The antibody covers a largely hydrophobic patch on a LuxR-family transcriptional regulator from Pseudomonas. Helices supply the aliphatic side chains at its centre, and a tyrosine, an arginine and a loop glutamate lie around them. All structures here, like every change in binding, come from prediction and not from measurement.

Target sequence: MKANTQQIEDSQADTPIRLTPREQQVLLWCAYGKSSWEIGQILQCQESTVNFHVGNILRKFDVSTRVAAVIKAIRYGMLAEQ

Starting antibody Fv: VH: QVQLVQSGAEVKKPGSSVKVSCKASGGTLRLLLISWVRQAPGQGLEWMGWIFPLLDKTNYAQKFQGRVIITADESSNTAYMELNSLKSEDTAVYYCAKGEPSVNDNDGEIENEILDIWGQGTMVTVSS VL: DIVLTQTPLSLPVSLGDQASISCRSSQSVVHSDGNTYLHWYLQKPGQSPKLLIYKISNRASGVPDRFSGSGSGTDFTLKISRVEAEDLGVYFCSQILPGGRLTFGAGTKLELK

Antibody residues carry H: for the heavy chain or L: for the light chain, and target residues have no prefix. Numbering is sequential along each chain and follows no antibody scheme.

At the start, H:F52 and H:V103 rest against I71, H:L31 against I74, H:L54 against A31 and H:L55 against V67. H:R30 lies on Y32 and hydrogen-bonds to the backbone of A31, while H:T28 hydrogen-bonds to E81. L:K55 sits near the like charge of R75. Each variant is made from, and compared with, the best design so far, called the parent sequence.

## Variant 1: L:S61

The mutation S to L at position L:61, in CDR-L2, leaves the ranking about the same. Serine has no lasting target contact, whereas leucine, in a shifted pose, lies against Q7 and forms a backbone-to-backbone hydrogen bond with it. The added contact brings no clear advantage, and serine stays.

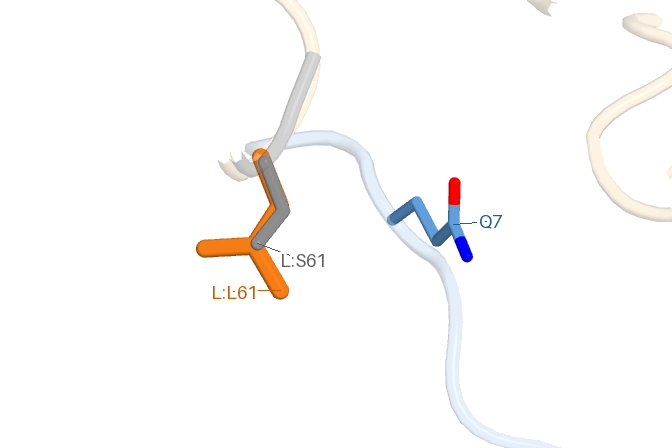
S to L at position L:61 beside Q7, with the old side chain gray, the new one orange and the target blue. Only one of the repeated predictions is pictured each time, with dashes for its possible hydrogen bonds; the discussion ignores those that don't recur across predictions.

## Variant 2: H:P101

With P to I at position H:101, in CDR-H3, predicted binding is essentially unchanged. Proline grazes I71 and R75, but isoleucine finds no steady partner. As the pose moves, H:T28 gains packing and a hydrogen bond with Y32, and H:L55 replaces H:F52 against I71. These exchanges may cancel out, and the parent sequence stands.

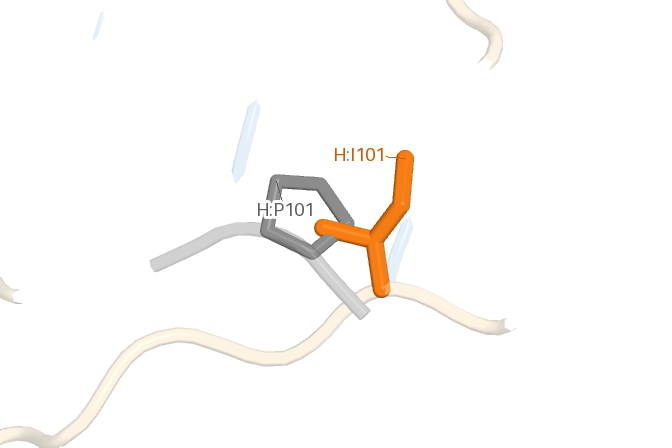
P to I at position H:101, with no target residue near enough to draw.

## Variant 3: H:V103

Changing V to I at position H:103 gives a variant that ranks about level with the parent sequence. Valine at this CDR-H3 site touches I71, and isoleucine, larger by one carbon, reaches A68 too. The wider hydrophobic contact makes no evident difference here, so valine remains.

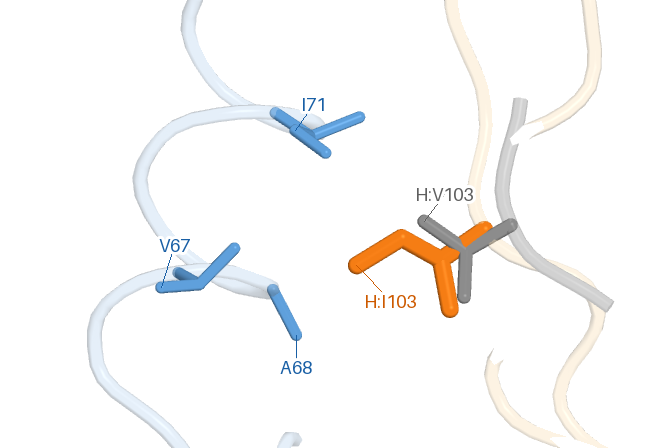
V to I at position H:103, with V67, A68 and I71.

## Variant 4: H:S102

S to L at position H:102, also in CDR-H3, has little effect on the ranking. Serine's faint contact with I71 gives way to a faint one between leucine and R75. The pose shifts, and neighbouring H:P101 gains packing against I71 and a hydrogen bond from its backbone to R75, without apparent net benefit. The mutation is set aside.

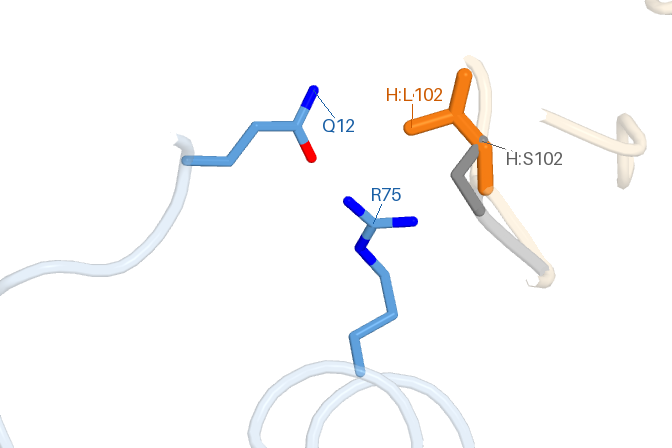
S to L at position H:102, with Q12 and R75.

## Variant 5: H:L54

In CDR-H2, L to M at position H:54 is roughly neutral for predicted binding. Methionine keeps leucine's contact with A31 and extends to V70. Both side chains are nonpolar and similar in volume, which may be why either serves. The parent sequence keeps leucine.

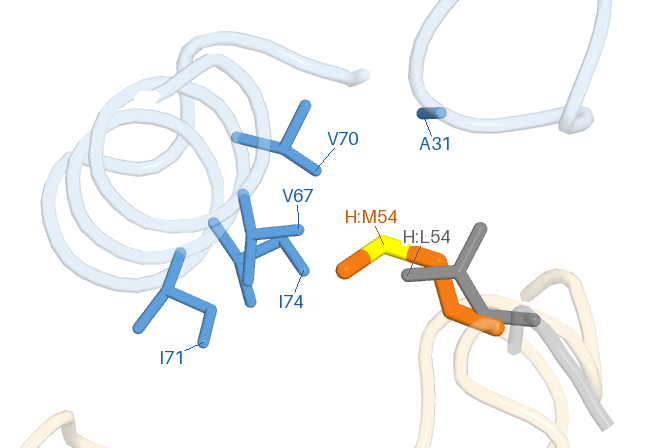
L to M at position H:54, with A31, V67, V70, I71 and I74.

## Variant 6: H:I110

The variant with I to Y at position H:110 ranks much as the parent sequence does. Isoleucine in this part of CDR-H3 only brushes I71, while tyrosine covers V67 and I71 in an altered pose. The contacts do not explain why this extra coverage yields nothing, and tyrosine is not adopted.

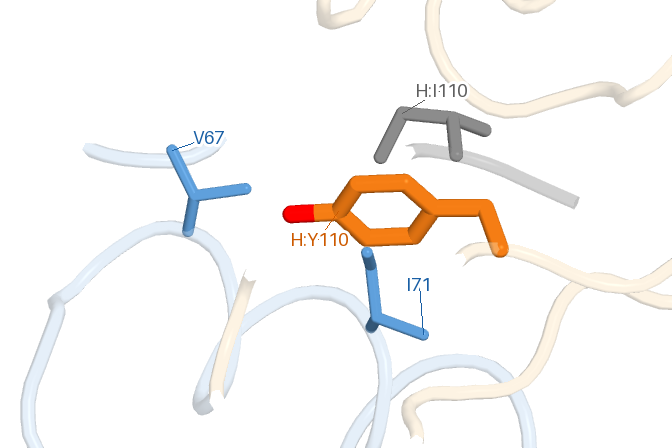
I to Y at position H:110, with V67 and I71.

## Variant 7: H:L31

L to M at position H:31, in CDR-H1, makes no appreciable difference to the ranking. The pose changes, and leucine's contact with I74 is traded for methionine's with Y32 and Q82. The flexible chain seems to find packing of comparable worth, and leucine stays.

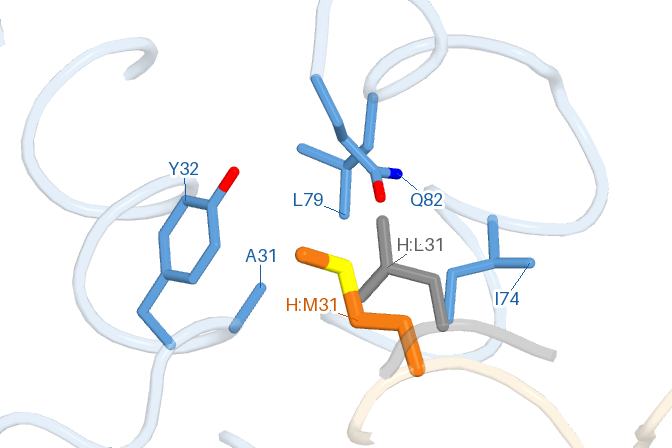
L to M at position H:31, with A31, Y32, I74, L79 and Q82.

## Variant 8: H:R30

The mutation R to Y at position H:30, in CDR-H1, is predicted to weaken binding. Arginine lies along Y32 and donates a hydrogen bond to the A31 backbone, a combination that a rigid ring may be unable to reproduce. The variant cannot be placed reliably on the target, however, so tyrosine's contacts are unknown. Arginine is retained.

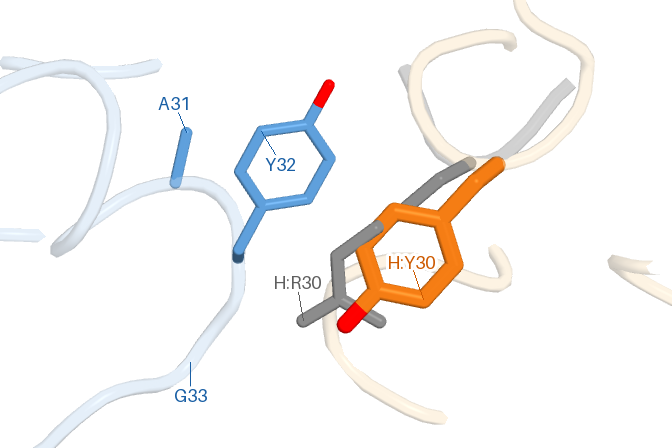
R to Y at position H:30, overlaid on the pose of the parent sequence, with A31, Y32 and G33.

## Variant 9: H:E100

With E to I at position H:100, in CDR-H3, the design ranks better. Glutamate makes only glancing contact with R75, despite their opposite charges. Isoleucine, in a shifted pose, settles against I8 in a loop near the target's N terminus. A hydrophobic contact probably offers more here than a poorly paired charge, and this variant becomes the parent sequence.

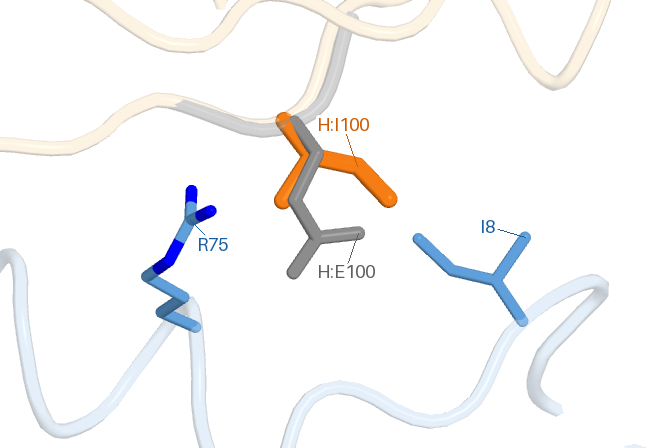
E to I at position H:100, with I8 and R75.

## Variant 10: H:L55

L to H at position H:55, in CDR-H2, ranks worse. Both residues touch V67, although the pose moves. A likely reason is that the polar imidazole ring is a poorer partner than leucine for a valine side chain, which offers it no hydrogen bond. The mutation is dropped.

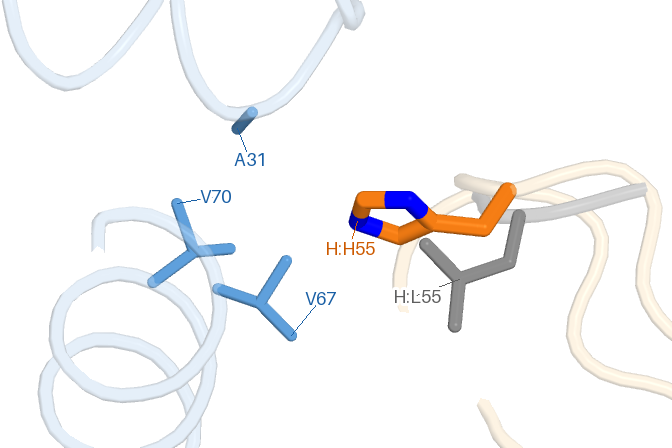
L to H at position H:55, with A31, V67 and V70.

## Variant 11: H:N112

After N to E at position H:112, in CDR-H3, predicted binding stays about where it is. Neither asparagine nor glutamate holds a contact with the target, so the added negative charge appears to go unused. The parent sequence is unchanged.

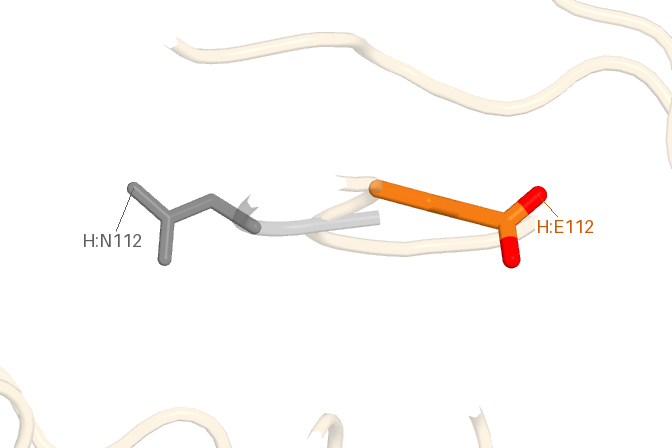
N to E at position H:112, with no target residue close enough to show.

## Variant 12: H:P101

Changing P to L at position H:101 is predicted to weaken binding. In the current parent sequence, proline touches I74 and its backbone hydrogen-bonds to R75, and leucine does the same. The losses lie elsewhere in the shifted pose: H:R30 gives up its hydrogen bond to A31, and H:L54 leaves V70. Proline may help set the loop's shape, though the neutral isoleucine in variant 2 suggests that this depends on the replacement or the surrounding sequence. Proline stays.

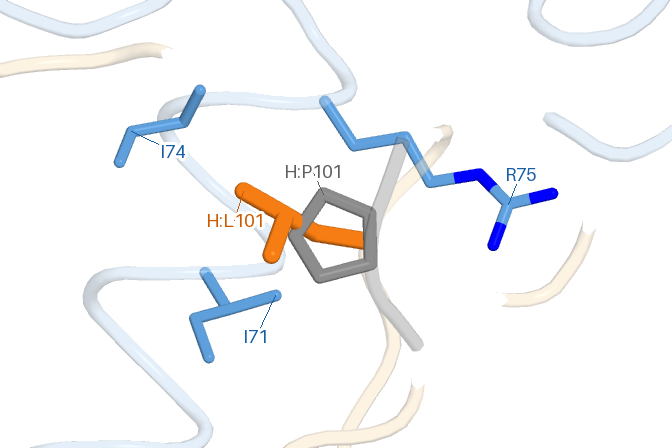
P to L at position H:101, with I71, I74 and R75.

## Variant 13: H:V103

V to I at position H:103, now made alongside H:I100, ranks better. As in variant 3, isoleucine adds A68 to valine's contact with I71. This time the pose also shifts, so that H:T28 hydrogen-bonds to E81 through both backbone and side chain, and H:L31 rests against E81. The value of the extra carbon thus seems to depend on how the rest of the antibody sits. The mutation is carried forward.

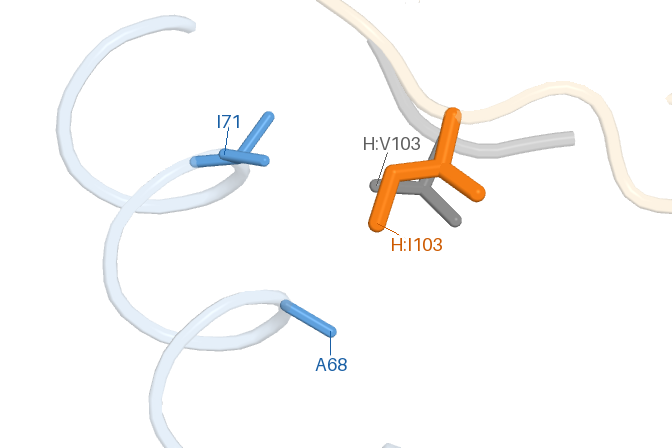
V to I at position H:103, with A68 and I71.

## Variant 14: L:S61

Repeating S to L at position L:61 on this parent sequence hardly alters the ranking. Serine by now lies against Q7 and shares a backbone-to-backbone hydrogen bond with it. Leucine preserves both, and H:D116 gains contact with Q7. A main-chain bond needs no particular side chain, which may account for the tie. Serine is kept.

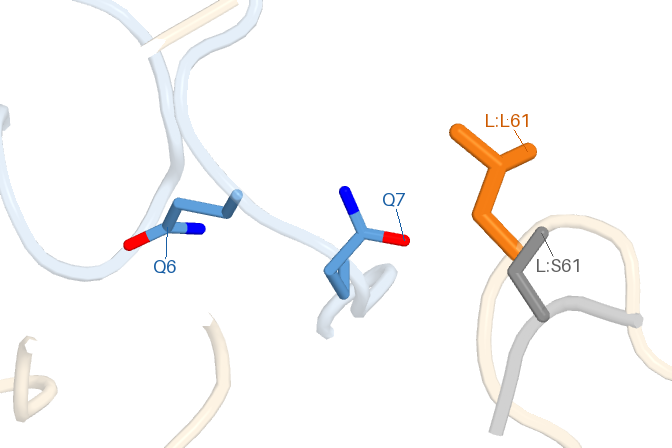
S to L at position L:61, with Q6 and Q7.

## Variant 15: H:L31

The variant carrying L to V at position H:31 ranks worse. Leucine spans A31, I74 and E81, whereas valine touches I74 and L79. Elsewhere H:I100 loses its packing against R75, while H:Q1 meets N4 and H:L54 meets A31. Since methionine is tolerated in variant 7, valine's shorter, β-branched shape is a plausible cause. Leucine remains.

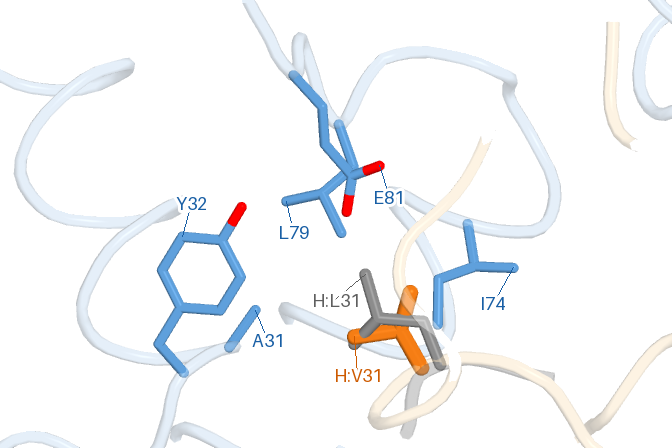
L to V at position H:31, with A31, Y32, I74, L79 and E81.

## Variant 16: H:I117

At the end of CDR-H3, I to T at position H:117 is predicted to weaken binding. Isoleucine only skims T5, and threonine has no stable target contact. Yet the pose moves, H:T28 loses a hydrogen bond to E81, H:L31 parts from E81 and H:I114 from I8. Isoleucine may support the antibody's own structure in a way that the smaller, polar threonine cannot, and it is retained.

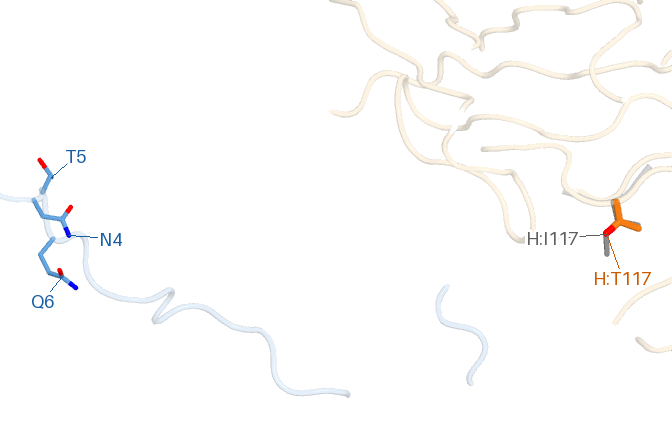
I to T at position H:117, with N4, T5 and Q6.

## Variant 17: H:E113

E to F at position H:113, in CDR-H3, ranks better. Neither residue engages the target steadily. In the shifted pose H:L54 gains I71, but H:P101 leaves I74, L:K55 loses a salt bridge with D10 and L:S61 its backbone bond with Q7. These contacts do not explain the improvement, although an effect on loop conformation is possible. Phenylalanine enters the parent sequence.

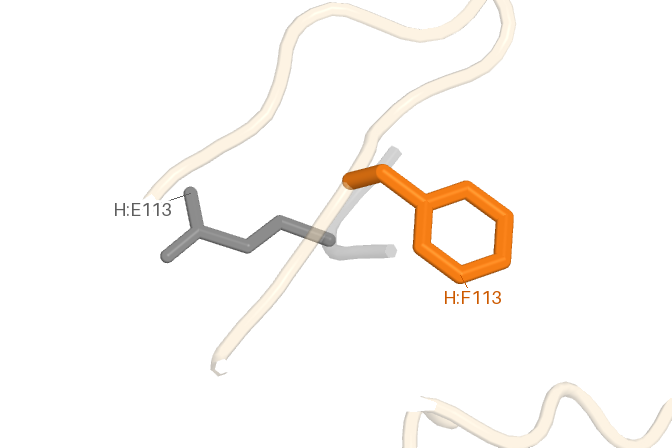
E to F at position H:113, with no target residue within drawing range.

## Variant 18: H:N112

The mutation N to D at position H:112 is predicted to strengthen binding. Where asparagine has no steady partner, aspartate lies against R75 and forms a salt bridge with it. The pose adjusts, the H:I100 backbone hydrogen-bonds to R75, and H:P101 settles on I71 and I74. Glutamate is neutral in variant 11, so charge alone seems insufficient, and the shorter side chain or the intervening mutations may be what permits the pairing. Aspartate is kept.

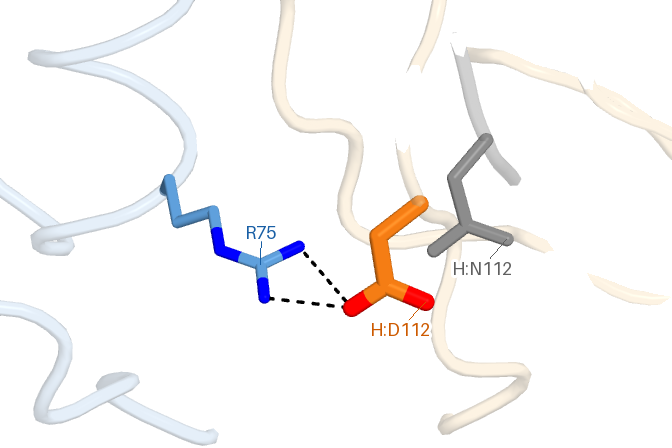
N to D at position H:112, with R75.

## The resulting design

Variant 18 is the best overall and ranks far better than the starting antibody. Its mutations all lie in CDR-H3: E to I at position H:100, V to I at position H:103, N to D at position H:112 and E to F at position H:113.

Final sequence: VH: QVQLVQSGAEVKKPGSSVKVSCKASGGTLRLLLISWVRQAPGQGLEWMGWIFPLLDKTNYAQKFQGRVIITADESSNTAYMELNSLKSEDTAVYYCAKGIPSINDNDGEIEDFILDIWGQGTMVTVSS VL: DIVLTQTPLSLPVSLGDQASISCRSSQSVVHSDGNTYLHWYLQKPGQSPKLLIYKISNRASGVPDRFSGSGSGTDFTLKISRVEAEDLGVYFCSQILPGGRLTFGAGTKLELK

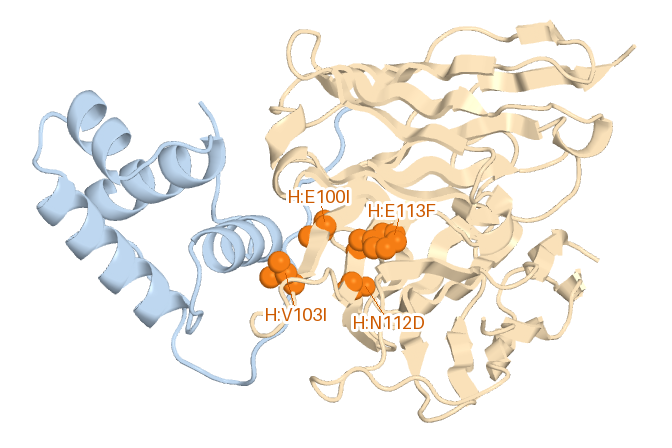
The whole final complex, with the target pale blue, the antibody pale orange and the side chains that differ from the start as orange spheres.

## What the target asks of a binder

The predictions favor nonpolar side chains over the helical patch around I71. H:F52, H:L54, H:L55, H:P101 and H:I103 all converge on that residue, and between them also cover V67, A68, V70 and I74. At H:100, isoleucine is preferred to glutamate and links R75 with Q6 and I8 of the N-terminal loop, where H:I114 also rests.

Around this core, the predictions favor well-placed polar partners: aspartate at H:112 for R75, and arginine at H:30 for Y32 and the A31 backbone. The final model also pairs H:T28 with E81, H:D105 with S64, L:Y54 with the E9 backbone and L:K55 with D10, though no variant tests those positions. Residues with little or no target contact matter too, with phenylalanine preferred to glutamate at H:113 and isoleucine to threonine at H:117.

The predictions argue against tyrosine at H:30, the short valine at H:31, the polar histidine at H:55 and leucine in place of proline at H:101. Added bulk at L:61, H:102 or H:110 brings no predicted gain, so a new contact is best judged together with what happens across the rest of the interface.